The target was a Fic family protein from Methanospirillum lacunae.

Target sequence: MIVPLFLMEKNLLSYPAFYISAYFDRTREEYYTRLRQISQSGDLNGWIAYFLNAIRTQALLNITRASDIVSLYDSMKGIIPQVIRSQYSIAVMDTLFQRPIVSSTDFMEISQIPPESGKRILQKLRDAGILDIIREGKGRNPNIYQFTKMVQIVENEIST

Starting minibinder sequence: MSKEEETREEIKKAIKEMVEIAEKIDEIFDKAIELIEKGSDNEDFEKLLKEAMELLTKNNEAFERLIMILIRERREEEEDEEEDHQ

Predicted structure:
């Protein structure tokens, strides 16, 4: 799942959809069909066209994602401080853009926000619709939050 | 030029680099179509695939730099605020 390039970067780069392997996973049926056609009929051209189109599509998606992330960042820079009204606004911004899917435990750890303040901040962000809970905590298992707009940008597969 | 304006110029530069790389990938795609029509051998295609993968790697690196620029801009603002309050 995680490619070597991602492992060379710190936790900042936890967006698996940026990798060409994510494209191959999403188009797995065509991937195997093209490999099979090489073996069965010698159709190397079909594989080459598929592979190059995957590369082109991924490069174009990265451009679109980059532009959308910059726009989202500029928007949140104005919204998040008003929502949480806290000295931790910058730490919240950095954490959510670095980890758009995060447990409440990891949010506190990465942001270095005290647990009491962090719990209130997460609640405010959820109430404002900036975060969604995608897995509710049980016992020792923490809530898992999603910065939905950021995840939507990263997971958008539509070519533009 | 303020630090914010310099950061915005770095972001624009990174996006421009990604666009230029995508244009080069399109050129490789066009070359591949020409080689298919000519019936070229596997060695020609191996070169094109290698070039395209190298370009995609550079495109990924430019995107990662853009993200790092956004994080550094925020950290620099935090440092400036602390200095102003001290």
């Amino acid at each position: 799942m995680i490619v070597p390039l991602f492992l060379m970067e710190k936790n900042l780069l936890s967006y698996p959809a940026f990798y060409i392997s994510a494209y191959f996973d999403r188009t797995r049926e065509e991937y195997y069909t093209r490999l099979r056609q090489i073996s069965q009929s010698g159709d190397l051209n079909g594989w080459i066209a598929y592979f190059l189109n995957a590369i082109r599509t991924q490069a174009l998606l990265n451009i679109t994602r980059a532009s959308d992330i910059v726009s989202l960042y500029d928007s949140m820079k104005g919204i998040i401080p008003q929502v949480i009204r806290s000295q931790y606004s910058i730490a919240v911004m950095d954490t959510l853009f670095q980890r758009p899917i995060v447990s409440s435990t990891d949010f506190m750890e990465i942001s270095q926000i005290p647990p009491e303040s962090g719990k209130r901040i997460l609640q405010k962000l959820r109430d404002a619709g900036i975060l969604d809970i995608i897995r509710e905590g049980k016992g020792r298992n923490p809530n898992i939050y999603q910065f939905t707009k950021m995840v939507q940008i990263v997971e958008n597969e539509i070519s533009t | 030029m303020s630090k914010e304006e310099e950061t915005r110029e770095e972001i624009k530069k990174a996006i421009k680099e990604m666009v230029e790389i995508a244009e080069k990938i399109d050129e490789i795609f066009d070359k591949a179509i020409e080689l298919i029509e000519k019936g070229s051998d596997n060695e020609d295609f191996e070169k094109l695939l290698k070039e395209a993968m190298e370009l995609l790697t550079k495109n990924n690196e430019a995107f990662e730099r853009l993200i790092m620029i956004l994080i550094r801009e925020r950290r620099e603002e935090e440092e400036d605020e602390e200095e102003d309050h001290q």

All structures and effects on binding were computed from predictions of the interface, and none was measured.

The first design carried the binder mutations I11F, F63L and E64H. Ile11 had rested on target Val70 and Phe63 on target Phe18, Arg65, Ala66 and Ile69, while Glu64 had no stable partner. The mutations seemed to diminish predicted affinity greatly, and the starting design remained the reference. Leu63 no longer reached Phe18 or Ile69, Phe11 left Val70, and the binder shifted, breaking salt bridges to target Asp74 and Lys77. Leucine may have been too small for this site.

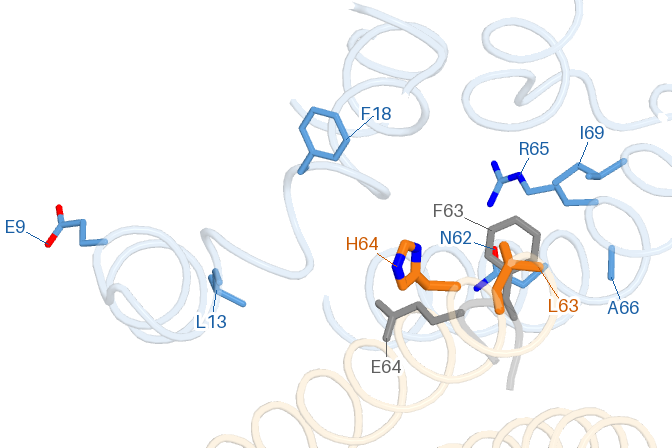
F63L and E64H near target Phe18, Arg65, Ala66 and Ile69, with old side chains gray, new ones orange and target residues blue. Only one of the repeated predictions is pictured each time, with dashes for its possible hydrogen bonds; the discussion ignores those that don't recur across predictions.

The next design combined F29W, L56V and E81M. Phe29 had lain against target Leu52, Asn53 and Arg56, and Leu56 against target Ile20, Ile55, Gln58 and Ala59; loop residue Glu81 was free. The predicted effect on binding was a large reduction. Trp29 kept the same partners, but Val56 retained only Ile55, suggesting that valine was too short to span this largely hydrophobic patch.

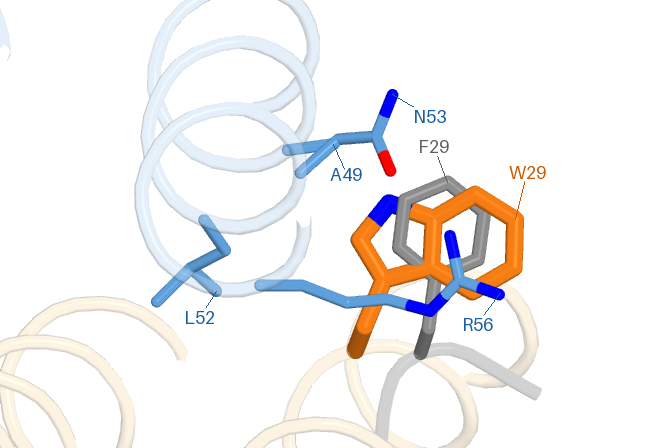
F29W beside target Leu52, Asn53 and Arg56.

I15L, I25W and I67H replaced isoleucines that had, respectively, grazed target Ser67, contacted target Ile55 and Arg56, and leaned on target Ile69. They were predicted to make binding much worse. The binder could not be placed reliably, so no contacts explained the loss, although a bulky tryptophan or polar histidine could have disrupted nonpolar packing.

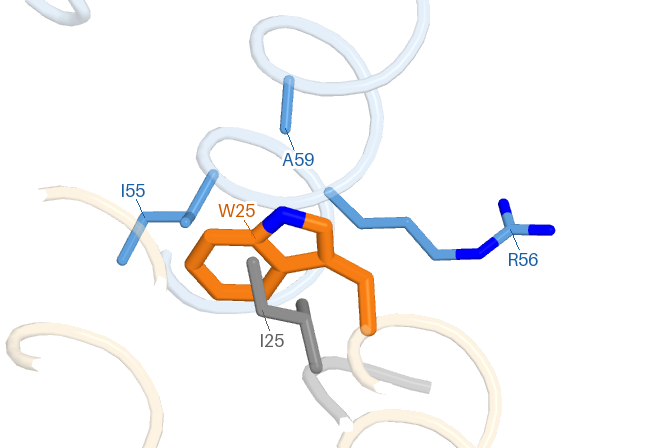
I25W with target Ile55, Arg56 and Ala59.

F45H, L49I and L70A altered the binder's second helix, where Phe45 had touched target Ile48, Leu49 target Ile48, Phe51 and Leu52, and Leu70 target Tyr73. This variant was dropped, with far weaker predicted binding. His45 stayed on Ile48, but Ile49 lost Leu52, Ala70 lost Tyr73, and the pose moved. Thinner hydrophobic packing at both ends of the helix was a plausible cause.

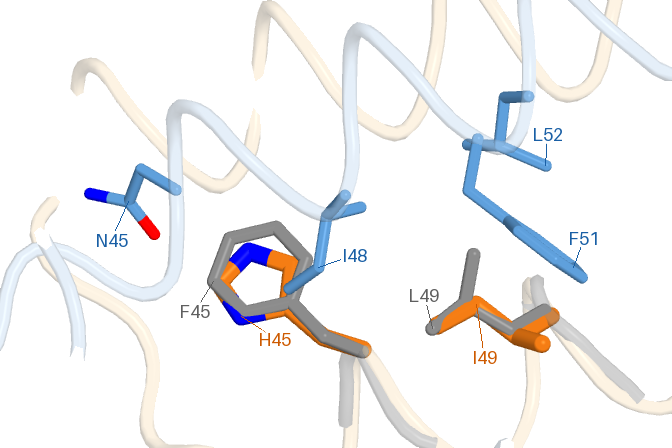
L49I and F45H near target Ile48, Phe51 and Leu52, with the old binder overlaid on the new pose.

I36Y and R75K changed a first-helix residue lying on target Asn45 and a second-helix residue just reaching target Asp94. With both included, the binder was expected to outbind the reference by a wide margin, and it became the new reference. Tyr36 and Lys75 kept those partners. Elsewhere, binder Phe45 gained target Asn45 and binder Ile67 and Met68 gained target Leu13, while hydrogen bonds to target Asn62 disappeared. The broader packing may have helped, but neither mutation was tested alone.

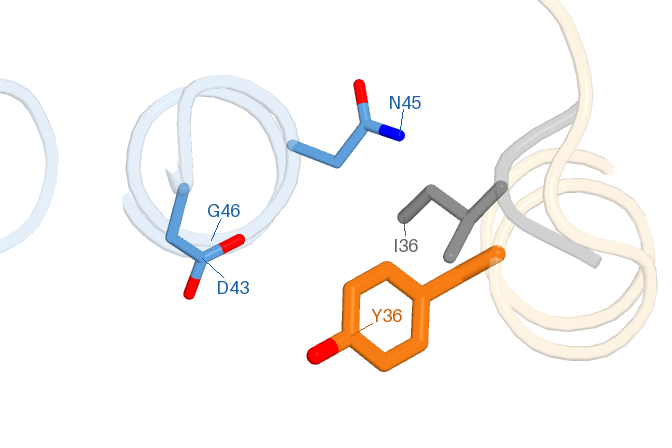
I36Y beside target Asp43, Asn45 and Gly46.

N42T, L48F and R74S followed. Asn42 had contacted target Leu44, Leu48 had brushed target Leu52, and Arg74 had lain against target Tyr73, Ile90 and Asp94, hydrogen-bonding to the tyrosine. Predicted binding worsened. Thr42 added a hydrogen bond to target Asn45 and Phe48 settled onto Leu52, but Ser74 made no lasting contact. Losing arginine's reach probably outweighed those gains.

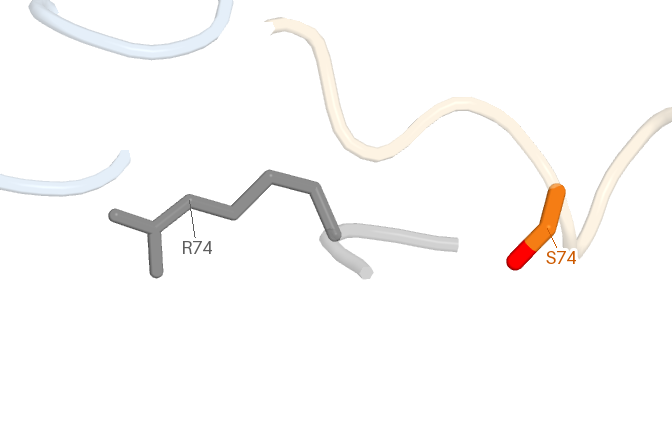
R74S, with the old binder overlaid on the new pose and no target residue near enough to draw.

F45M, M53Q and I71V replaced Phe45, which had touched target Asn45 and Ile48, Met53, which had covered target Phe51 and Ile55, and the unengaged Ile71. The set appeared to enhance predicted affinity and was carried forward as the reference. Met45 kept both partners, Gln53 loosened its contacts, and Val71 grazed target Asp94. Binder Tyr36 and Ser40 gained hydrogen bonds to target Asp43 and Asn45, respectively. A flexible methionine may have let this end seat better, though its contribution was not isolated.

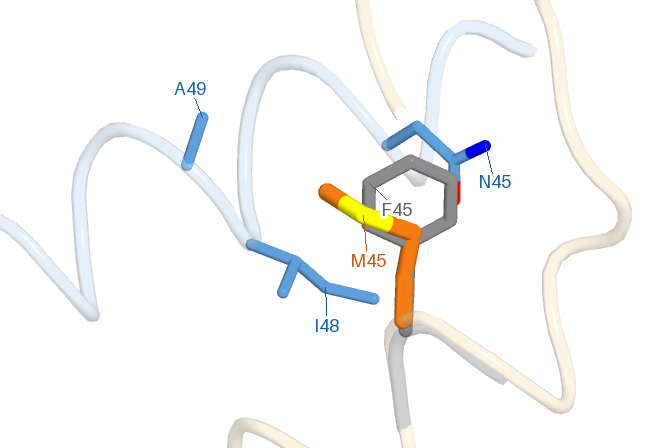
F45M with target Asn45, Ile48 and Ala49.

Another design joined F29K, F63M and E64H. Phe29 had occupied its site beside target Leu52, Phe63 had contacted target Leu13, Phe18, Arg65 and Ala66, and Glu64 now touched target Leu13 and hydrogen-bonded to target Tyr19. Against the reference, the computed effect was a large reduction in binding. Lys29 lost Leu52 and brought positive charge near target Arg56, Met63 touched only target Asn62, and His64 was disengaged. Charge repulsion and lost aromatic packing were both likely contributors.

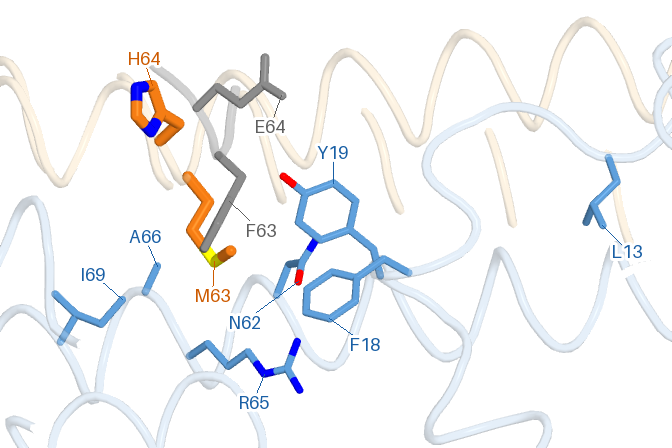
F63M and E64H near target Leu13, Phe18, Tyr19 and Asn62.

I15A and V71N changed residues in marginal contact, Ile15 with target Ser67 and Val70, and Val71 with target Asp94. The pair made modelled binding much worse. Ala15 lost contact, Asn71 only skimmed target Asp94 and Gln98, and binder Asn60 and Glu64 let go of target Tyr19. The local contacts did not explain so large a loss; the original side chains may have supported the binder's helices.

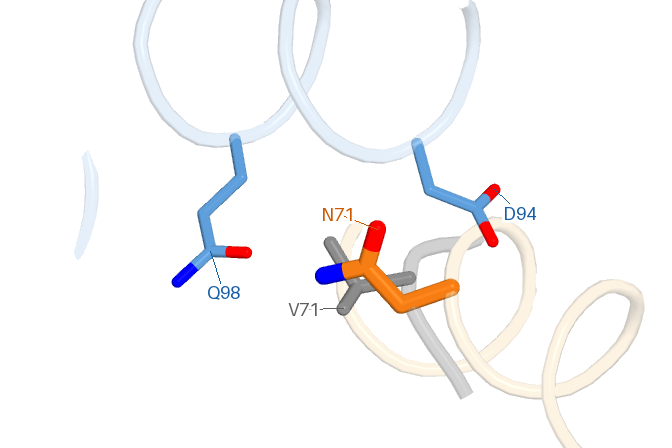
V71N beside target Asp94 and Gln98.

F29Y and E64V added a hydroxyl to the ring facing target Leu52, Asn53 and Arg56 and removed the carboxylate bonded to target Tyr19. The variant was predicted to bind worse and was set aside. Tyr29 kept the same partners, but Val64 had none, and binder Phe63 and Ile67 lost target Leu13. This pointed toward position 64 without excluding a cost from the hydroxyl.

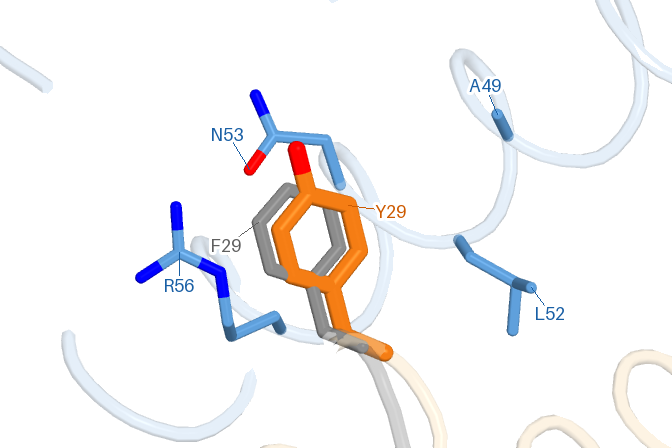
F29Y with target Leu52, Asn53 and Arg56.

Y36K and E81I replaced Tyr36, which had hydrogen-bonded to target Asp43 and rested on target Asn45 and Gly46, and the free Glu81. With these mutations, the binder was expected to track the reference closely, and they were not retained. Lys36 lay against target Asn45 and Ala49, and Ile81 remained free. A long side chain with a polar tip could apparently stand in for the ring.

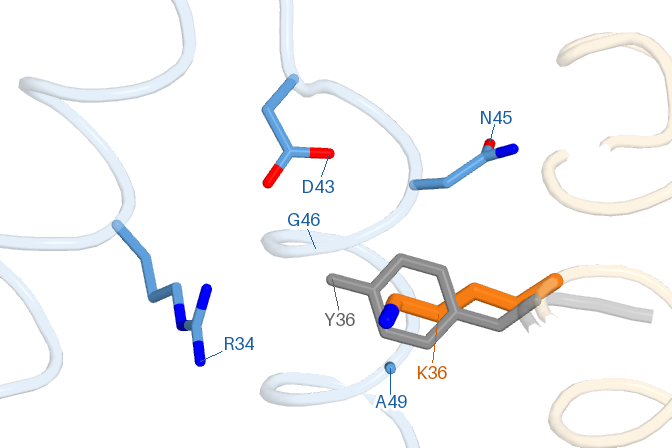
Y36K near target Asp43, Asn45, Gly46 and Ala49.

N42Y, R74F and D80G came next. Asn42 had touched target Leu44 and hydrogen-bonded to target Asn45, Arg74 had lain along target Tyr73, Met93 and Asp94, and Asp80 had no partner. Computed binding declined. Tyr42 traded the hydrogen bond for contact with target Ile48, while Phe74 merely brushed target Ala91 and Asp94. A rigid, uncharged ring probably suited this partly charged surface poorly.

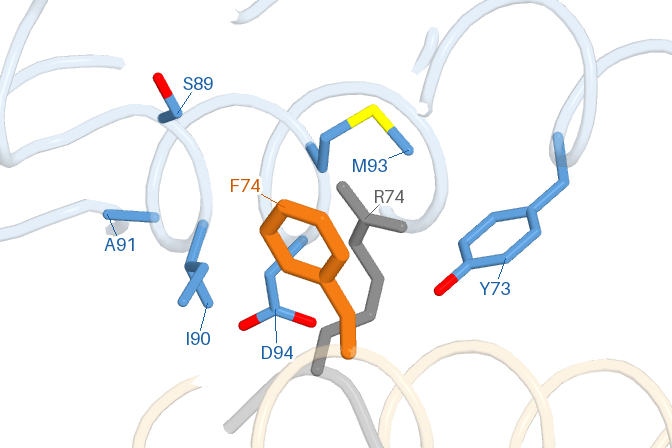
R74F near target Tyr73, Ala91, Met93 and Asp94.

R74E and K75R changed the same arginine, beside target Tyr73, Met93 and Asp94, and its neighbor Lys75, which had also touched Asp94. They seemed to leave predicted affinity intact, and the reference stood. Glu74 formed a salt bridge with target Lys77, and Arg75 one with target Asp94. These complementary charges may have offset the lost packing.

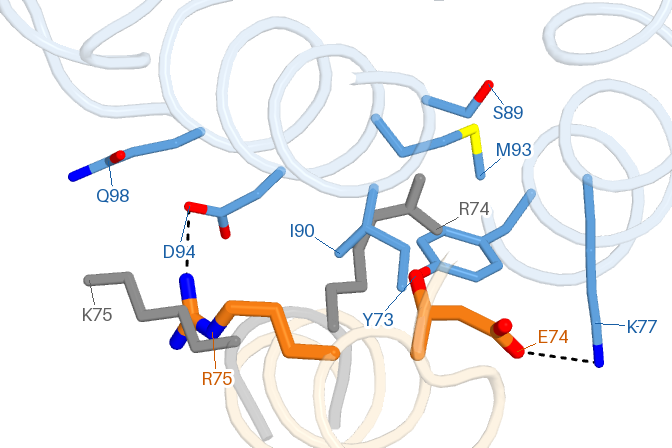
R74E and K75R with target Tyr73, Lys77 and Asp94.

I25V, D41Y and K75Y altered Ile25 on target Ile55 and Arg56, loop residue Asp41 at the edge of target Asn45, and Lys75 on target Asp94. The predicted effect was a steep fall in binding. Val25 kept both partners, but the tyrosines made only glancing contacts, and binder Leu56 and Asn60 lost target Ile20 and Tyr19, respectively. Removing the positive charge beside Asp94 may have contributed, but the contacts singled out no mutation.

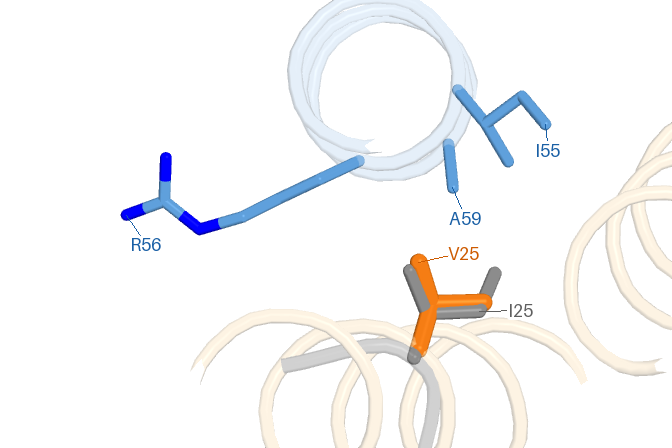
I25V beside target Ile55, Arg56 and Ala59.

Y36F, L70Y and E81D removed the hydroxyl bonded to target Asp43, enlarged the residue on target Tyr73 and shortened a free loop side chain. Together they were predicted to make the design bind far worse. Phe36 kept only target Asn45, and although Tyr70 still met Tyr73, the binder shifted and lost contacts with target Val70 and Leu13. The missing hydrogen bond or crowding at position 70 could have been responsible.

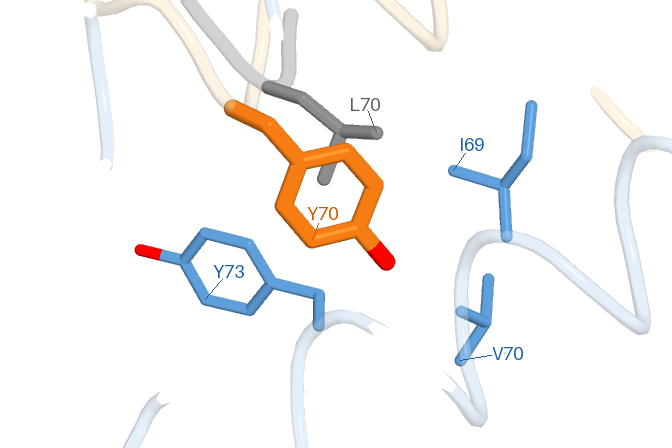
L70Y with target Ile69, Val70 and Tyr73.

The best design carried I36Y, F45M, M53Q, I71V and R75K. It had a confidently modelled interface and was predicted to bind far better than the starting design.

Final sequence: MSKEEETREEIKKAIKEMVEIAEKIDEIFDKAIELYEKGSDNEDMEKLLKEAQELLTKNNEAFERLIMILVRERKEEEEDEEEDHQ

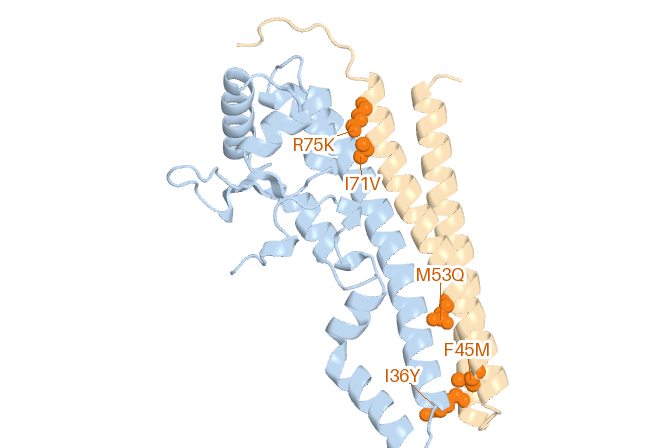
The final complex, with the target pale blue, the binder pale orange and side chains that differ from the start as orange spheres.

Overall, the predictions favored a hydrophobic face spanning both binder helices, although mutations were always tested in groups and each positional preference remained an inference. Binder Ile25, Phe29, Leu49 and Leu56 covered the target helix from Ile48 to Ala59. Binder Phe63 and Ile67 engaged the patch around target Leu13, while binder Ile11 and Leu70 met target Val70 and Tyr73. Phenylalanine was preferred at binder positions 29 and 63, and the original aliphatic side chains at the others.

Around this core, the predictions favored a polar-tipped tyrosine or lysine at binder position 36, methionine at 45 together with Gln53 and Val71, and Glu64 facing target Tyr19. They also favored a long charged residue at binder position 74 and a positive one at 75, beside target Asp94. They disfavored designs that shrank or enlarged the core side chains, trimmed binder Ile15, placed positive charge next to target Arg56, or removed the charge at binder positions 64, 74 or 75.